# Nanobody design against a PqqD family protein

The target is a PqqD family protein from Nocardioides, possibly a single domain of it.

Target sequence: MTTYAIADDIAWVSREELDAGGLPVAYVAPLPHGPAVVLEGSACLVWLLVAQGGTLEEIVEEAAELAGLAPSEVAADVEVLLTDLVAMGVVRTQ

Starting nanobody, numbered sequentially along the chain: QVQLVETGGGLVQPGGSLRLSCTASGFTISGHAMTWYRQAPGKQRELVAVIGISGSRPNYTDSVRGRFTISRDNTKNMVYLQMNSLKPEDTAVYYCNVFLGGSWGQGTQVTVSS

Predicted complex (target, then binder):
Amino acid sequence: MTTYAIADDIAWVSREELDAGGLPVAYVAPLPHGPAVVLEGSACLVWLLVAQGGTLEEIVEEAAELAGLAPSEVAADVEVLLTDLVAMGVVRTQ
Amino acid sequence: QVQLVETGGGLVQPGGSLRLSCTASGFTISGHAMTWYRQAPGKQRELVAVIGISGSRPNYTDSVRGRFTISRDNTKNMVYLQMNSLKPEDTAVYYCNVFLGGSWGQGTQVTVSS
Repeated sequence: MTTYAIADDIAWVSREELDAGGLPVAYVAPLPHGPAVVLEGSACLVWLLVAQGGTLEEIVEEAAELAGLAPSEVAADVEVLLTDLVAMGVVRTQ
Repeated sequence: QVQLVETGGGLVQPGGSLRLSCTASGFTISGHAMTWYRQAPGKQRELVAVIGISGSRPNYTDSVRGRFTISRDNTKNMVYLQMNSLKPEDTAVYYCNVFLGGSWGQGTQVTVSS
């Protein structure tokens, strides 16, 4: 089973506004000199799921629940985001 | 190049209606879940509505449920937000995006004021 995890040598922080009902944000940077990438809203939530580790199917299920939609309605979007994060070198497969 | 352009905002009195449009170019929306977000002054962007690829059973944040309707027209590559029973707290810049996308347009201003 392929799992996704944050790659080596990645610095990141996430912020949440507890009282605003707003969307979370994550700032992600390859060390030592990579530019920060900003992941907002649902993309930040997927990033947080990747930080816990998981299979594509597990991440899709969680993203769907957060969106309030069936897994089939968001699966392709999750795959594209994970593919992009792997291509950027901030996420790795194992 | 991927672009999302929001239109249809304006000034409206409480209880009024507006229909926002989002036109996508540089990609087709048919394979993506689509969203509307909004950002009020001094606040973070917040999710308003999500519509899946089939268009069935969209989801909404609680504060707009029953008042707003998200829809999509894949043949025109457009997403809409019908906003009814508008309240002052709906005042914000409204943005559309792909559900997990990272590219933002300029948004369209909605102002609800007596």

All structures and binding effects here are model predictions, and experiments might show otherwise.

## 1. P58R

P58R was predicted to weaken binding. Pro58, in the binder's CDR2, had only grazed the target's Leu69, and with arginine there the complex could not be modelled reliably. So marginal a contact does not explain the loss, though proline's rigid ring may have helped hold the loop in shape. The starting design remained the template.

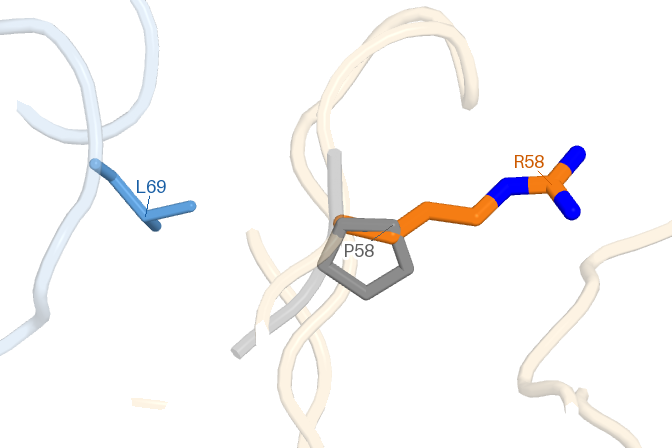
P58R beside the target's Leu69, with the old side chain in gray, the new one in orange and target residues in blue. Here and below, any dashes link polar atoms that lie close in one sampled model; a bond that most other predictions lack is treated as absent in the text.

## 2. I53H

With I53H, predicted binding was stronger. The binder's Ile53, in CDR2, had rested against the target's Glu73 and hydrogen-bonded to it through the main chain. Histidine kept both interactions and added a hydrogen bond to the backbone of the target's Ser72, while the binder's Trp104 gained contact with the target's Leu23. The gain could reflect the new contacts, or simply the removal of a branched, hydrophobic side chain from a polar spot. This variant became the template.

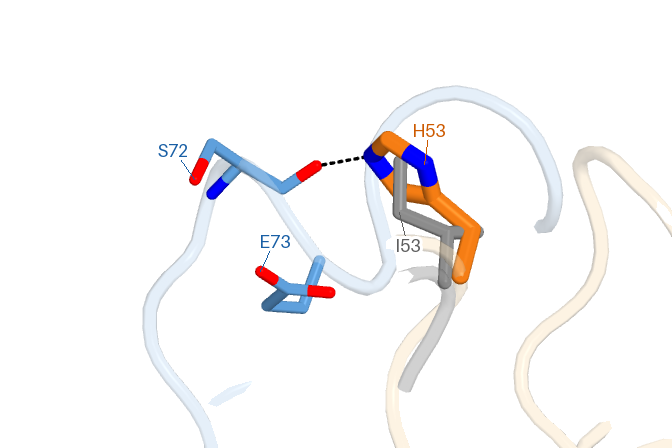
I53H with the target's Ser72 and Glu73.

## 3. V50Q+R57S

The V50Q+R57S variant was predicted to bind more tightly. In CDR2, Val50 had lain against the target's Leu69, whereas the longer, polar Gln50 hydrogen-bonded to the backbone of the target's Ala67. Arg57 had brushed Leu69, and Ser57 stayed similarly peripheral, beside the target's Gly68 and Leu69. Elsewhere, the binder's Tyr37, Gln44 and Phe99 picked up contacts with the target's Leu23, Gly22 and Asp77, respectively.

The glutamine bond is a plausible source of the gain, but neither replacement was tested alone. Both were carried into the template.

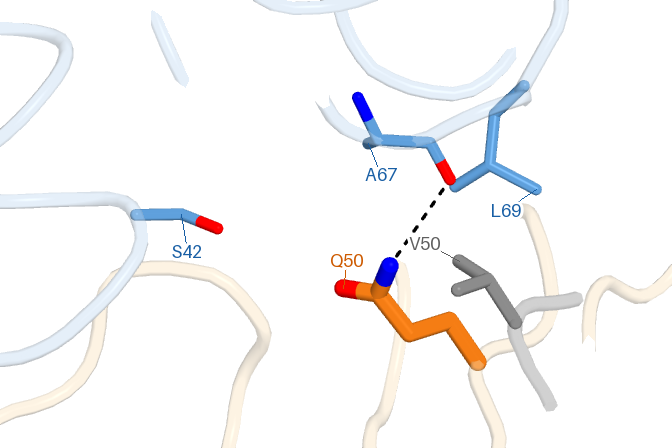
V50Q with the target's Ser42, Ala67 and Leu69.

## 4. F99Y

F99Y was predicted to be severely damaging. Phe99, in the binder's CDR3, had sat among the helical target residues Ser42, Ala67, Val74 and Asp77, and the tyrosine variant found no dependable binding position. Tyrosine differs only by a hydroxyl at the tip of the ring, which may have met a spot with no room or no hydrogen-bond partner for it. Phenylalanine was retained.

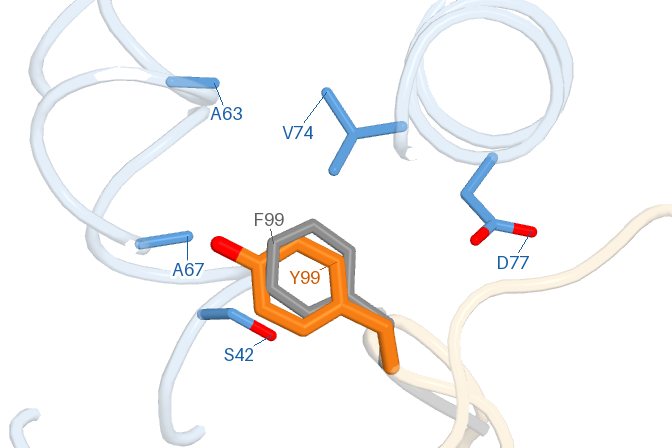
F99Y among the target's Ser42, Ala63, Ala67, Val74 and Asp77.

## 5. G52D

Predicted binding was far weaker with G52D. The binder's Gly52, in CDR2, had made glancing contact with the target's Leu69 and Glu73, and aspartate left the placement of the nanobody uncertain. A side chain here would probably crowd the loop where it approaches the target, and an acidic one could also repel Glu73. The template was unchanged.

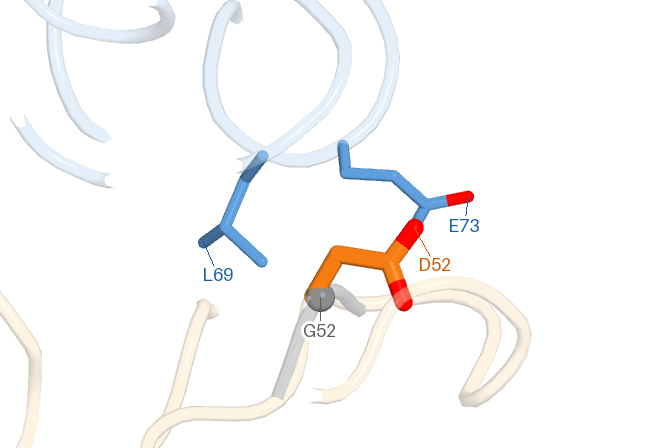
G52D laid onto the template's pose, with the target's Leu69 and Glu73.

## 6. S57Y

S57Y was expected to hurt badly. Ser57, in the binder's CDR2, had only skimmed the target's Gly68 and Leu69, yet no trustworthy complex emerged with tyrosine. The contacts offer no explanation, and size alone is an unlikely one, since earlier templates had accommodated arginine here. Serine stayed.

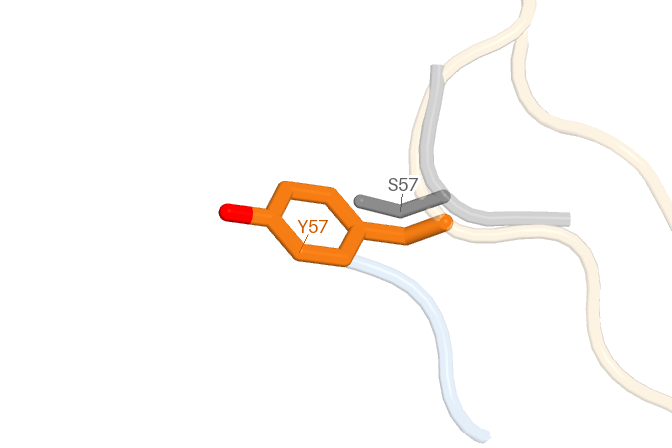
S57Y, with no target residue near enough to be drawn.

## 7. G52N+N59L

Together, G52N+N59L were predicted to weaken binding greatly. In CDR2, Gly52 had lightly touched the target's Leu69 and Glu73, while Asn59 had hydrogen-bonded to the backbone of the target's Ala67 and leaned on Gly68. The variant had no well-defined binding mode. Leucine's side chain cannot make that hydrogen bond, and asparagine added bulk where glycine had none. Either could have been responsible, and neither was kept.

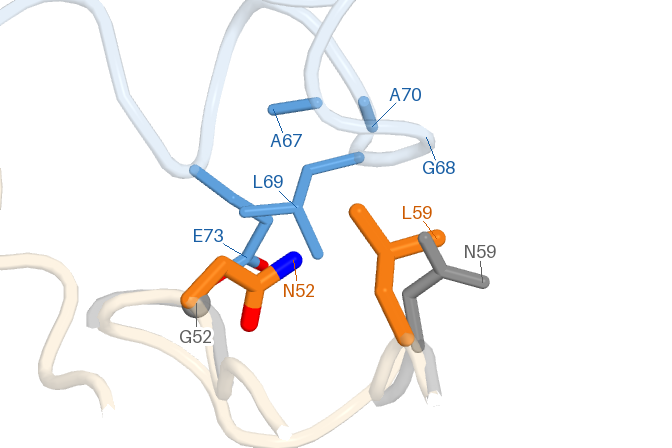
G52N+N59L laid onto the template's pose, with the target's Ala67, Gly68, Leu69, Ala70 and Glu73.

## 8. S56F

The S56F variant was predicted to bind much more weakly. The binder's Ser56 had been one of several CDR2 residues hydrogen-bonded to the target's Glu73, and with phenylalanine the model could not settle on a complex. Exchanging a small hydroxyl for a large nonpolar ring probably deprived the carboxylate of a partner and may have crowded it too. The template kept Ser56.

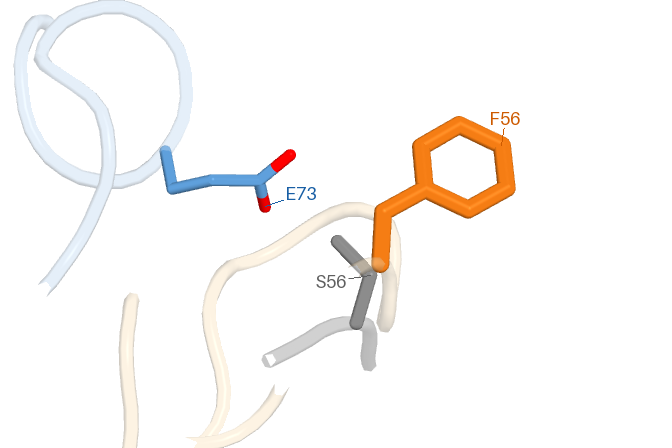
S56F beside the target's Glu73.

## 9. S54H+N59V

For S54H+N59V, predicted binding fell sharply. The binder's Ser54 had hydrogen-bonded to the target's Glu73 through both main chain and side chain, and Asn59 had engaged the target's Ala67 backbone and Gly68. With both CDR2 residues replaced, the docking became unreliable. Histidine may be too large to reproduce serine's geometry, and valine has no polar group to offer Ala67, but their effects could not be separated. The pair was dropped.

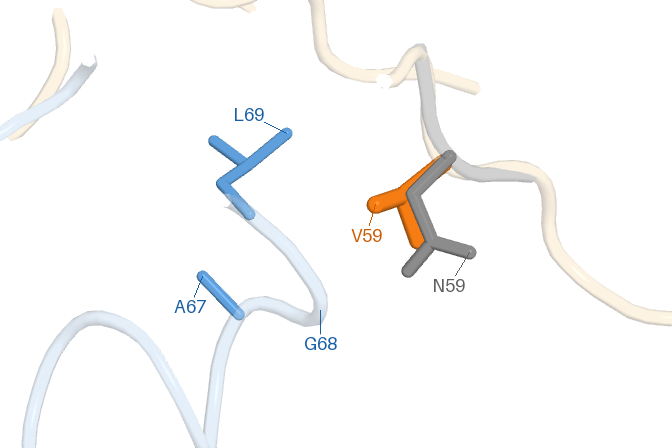
N59V laid onto the template's pose, with the target's Ala67, Gly68 and Leu69.

## 10. G52K

G52K was predicted to be highly damaging. In place of the binder's Gly52, which had just reached the target's Leu69 and Glu73, lysine gave no credible bound arrangement, although its charge complements Glu73. Acidic, neutral and basic replacements had now all fared poorly here, the neutral one as part of a pair. That pattern suggests a lack of space, or a backbone shape that needs glycine, more than a charge preference. Gly52 remained.

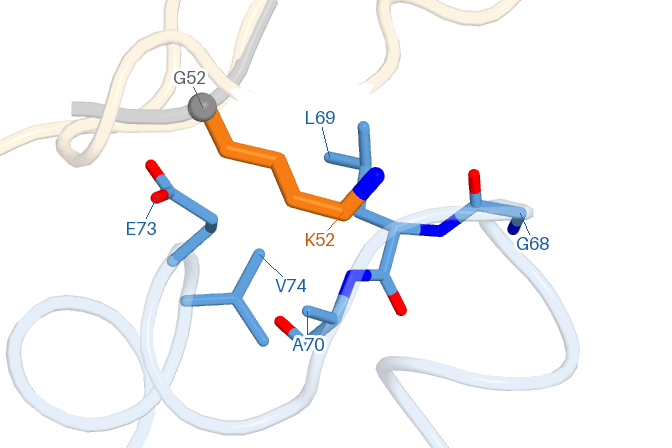
G52K laid onto the template's pose, with the target's Gly68, Leu69, Ala70, Glu73 and Val74.

## 11. H53A

H53A was predicted to be tolerated, with little change in binding. Alanine lost His53's hydrogen bond to the backbone of the target's Ser72 and its packing against Glu73, but preserved both bonds from the binder's main chain to Glu73. The main chain therefore seemed to do most of the work here, and the earlier gain from I53H may have owed more to removing isoleucine than to adding histidine. With no clear advantage from alanine, His53 stayed in the template.

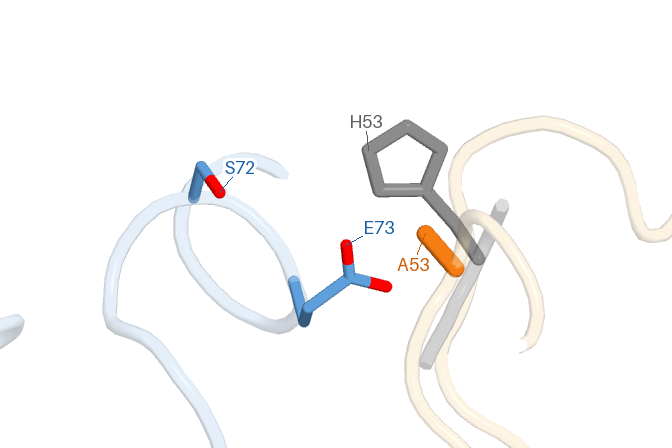
H53A with the target's Ser72 and Glu73.

## 12. G31D

G31D was predicted to be advantageous. Both the old glycine and the new aspartate, in the binder's CDR1, made only faint contact with the target's Ala76 and Asp77. The contacts do not account for the result, especially as an acidic residue was introduced near an acidic one. An effect on the loop's conformation is possible but unproven. Asp31 joined the template.

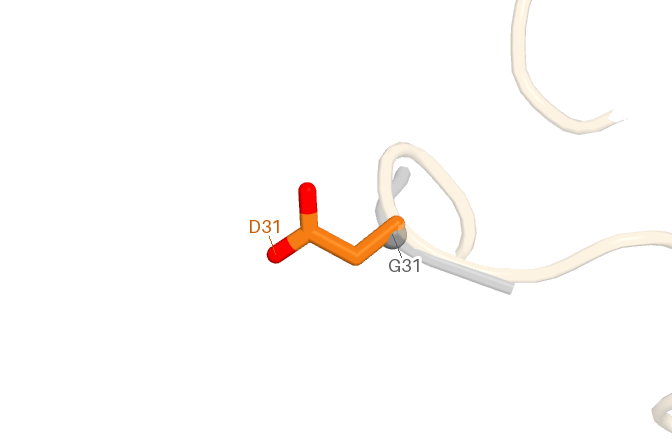
G31D, with no target residue near enough to be drawn.

## 13. F99W

F99W was predicted to strengthen binding. Tryptophan preserved this CDR3 position's contacts with the target's Ser42, Ala67, Val74 and Asp77, extended them to Ala63 and Val78, and formed a hydrogen bond to Ser42. The broader indole ring appeared to fill this largely nonpolar site more completely, with its NH providing a donor that phenylalanine lacks. Since the larger ring fitted, tyrosine's difficulty probably lay in the placement of its hydroxyl rather than in overall bulk. The variant became the template.

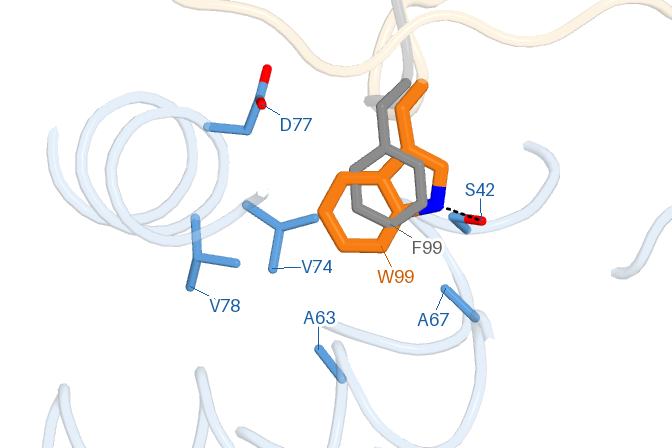
F99W among the target's Ser42, Ala63, Ala67, Val74, Asp77 and Val78.

## 14. S54T

Predicted binding was essentially unchanged by S54T. Threonine maintained the main-chain and side-chain hydrogen bonds from this CDR2 position to the target's Glu73 and also nestled against that residue. The shared hydroxyl seemed to be the useful feature, with the extra methyl group adding no evident benefit. The template kept serine.

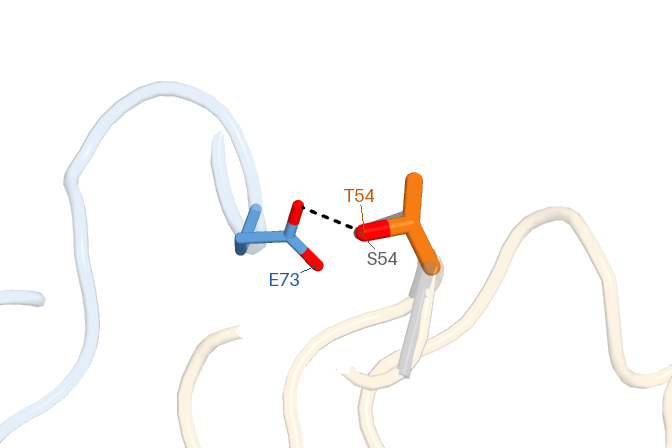
S54T beside the target's Glu73.

## 15. G102D

G102D was expected neither to help nor to hurt appreciably. Neither glycine nor aspartate at this CDR3 position made lasting contact with the target. The binder's nearby Trp104 did lose its contact with the target's Leu23 and its hydrogen bond to Glu40, which suggests that those interactions contributed little or were offset elsewhere. The replacement was not adopted.

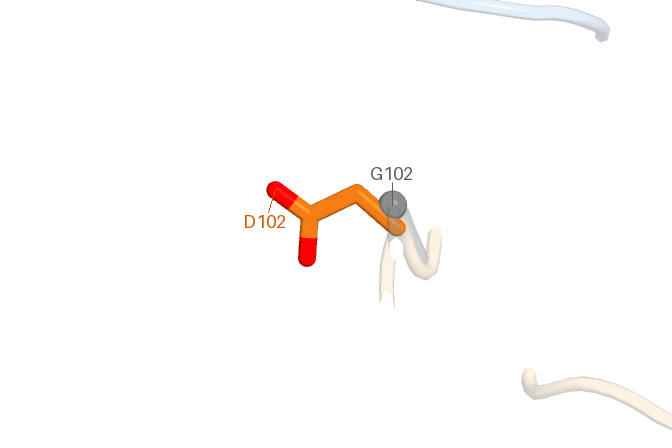
G102D, with no target residue near enough to be drawn.

## 16. A33N

A33N was predicted to weaken binding drastically. The binder's Ala33, in CDR1, had hydrogen-bonded through its main chain to the target's Asp77, and the asparagine variant could not be placed with any certainty. Asparagine could in principle make the same bond, so the likelier problem was that its larger side chain kept the loop from approaching closely. Alanine was retained.

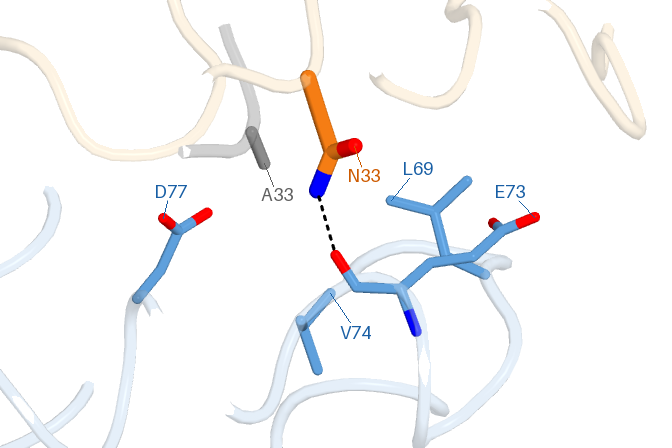
A33N with the target's Leu69, Glu73, Val74 and Asp77.

## 17. W99V

With W99V, predicted binding was much weaker. The binder's Trp99 had touched the target's Ser42, Ala63, Ala67, Val74, Asp77 and Val78 and hydrogen-bonded to Ser42, whereas valine yielded no convincing complex. Valine is hydrophobic but probably too short to span the site, and its side chain cannot bond to Ser42. Trp99 stayed.

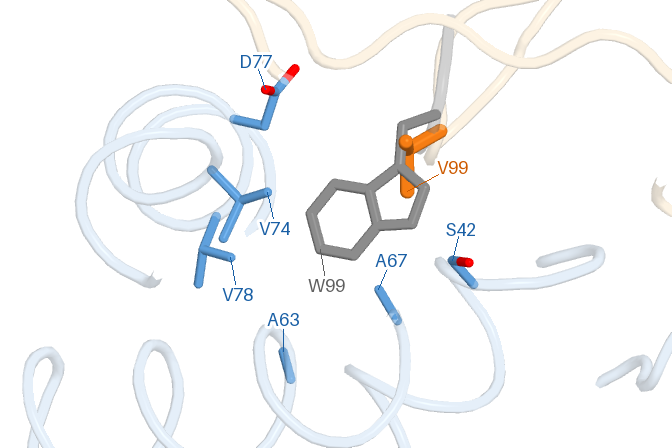
W99V laid onto the template's pose, with the target's Ser42, Ala63, Ala67, Val74, Asp77 and Val78.

## 18. S54D

The S54D variant was predicted to bind more weakly. Aspartate kept this CDR2 position's main-chain hydrogen bond to the target's Glu73, but lost the side-chain bond and put a negative charge next to that carboxylate. Repulsion in place of a hydrogen bond is the likely cause, consistent with threonine having been tolerated. The template was unchanged.

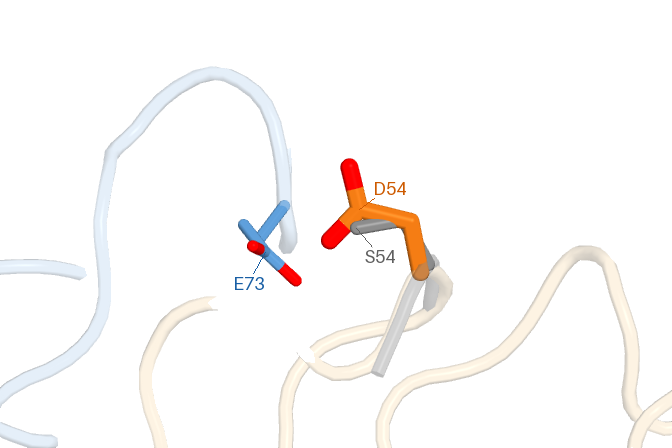
S54D beside the target's Glu73.

## The best design and what the target favors

The best design was the template reached at variant 13, carrying G31D+V50Q+I53H+R57S+F99W. It was predicted to bind far more tightly than the starting nanobody, and its interface was modelled with confidence.

Final sequence: QVQLVETGGGLVQPGGSLRLSCTASGFTISDHAMTWYRQAPGKQRELVAQIGHSGSSPNYTDSVRGRFTISRDNTKNMVYLQMNSLKPEDTAVYYCNVWLGGSWGQGTQVTVSS

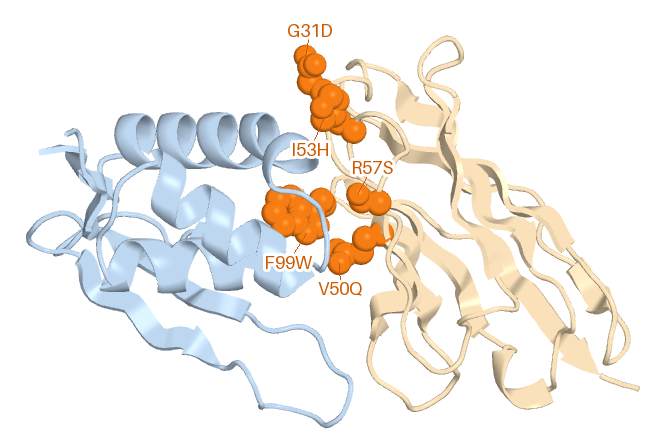
The final complex, with the target in pale blue, the binder in pale orange and side chains that differ from the start as orange spheres.

The predictions favored a large aromatic residue at binder position 99, best of all tryptophan, filling the site between the target's helices and bonding to Ser42. Beside it, the binder's Leu100, which was never varied, covered the target's Ser42, Val46, Asp77, Val78 and Leu81.

Around this core, they favored hydrogen bonds to the target's acidic residues and backbone. Glu73 was held by the binder's main chain at 53 and 54 and by small hydroxyl side chains: serine or threonine at 54, and serine at 56. Histidine and alanine served about equally at 53. The target's Asp77 was engaged by the binder's His32 and Ala33 main chain, and its Ala67 backbone by the amides of Gln50 and Asn59, although neither amide was tested in isolation. Asp31 was favored for reasons the contacts left unexplained.

The predictions argued against replacing the binder's Gly52 or Pro58 or enlarging Ala33. They also disfavored a negative charge at 54, aromatic rings at 56 and 57, and tyrosine or valine at 99.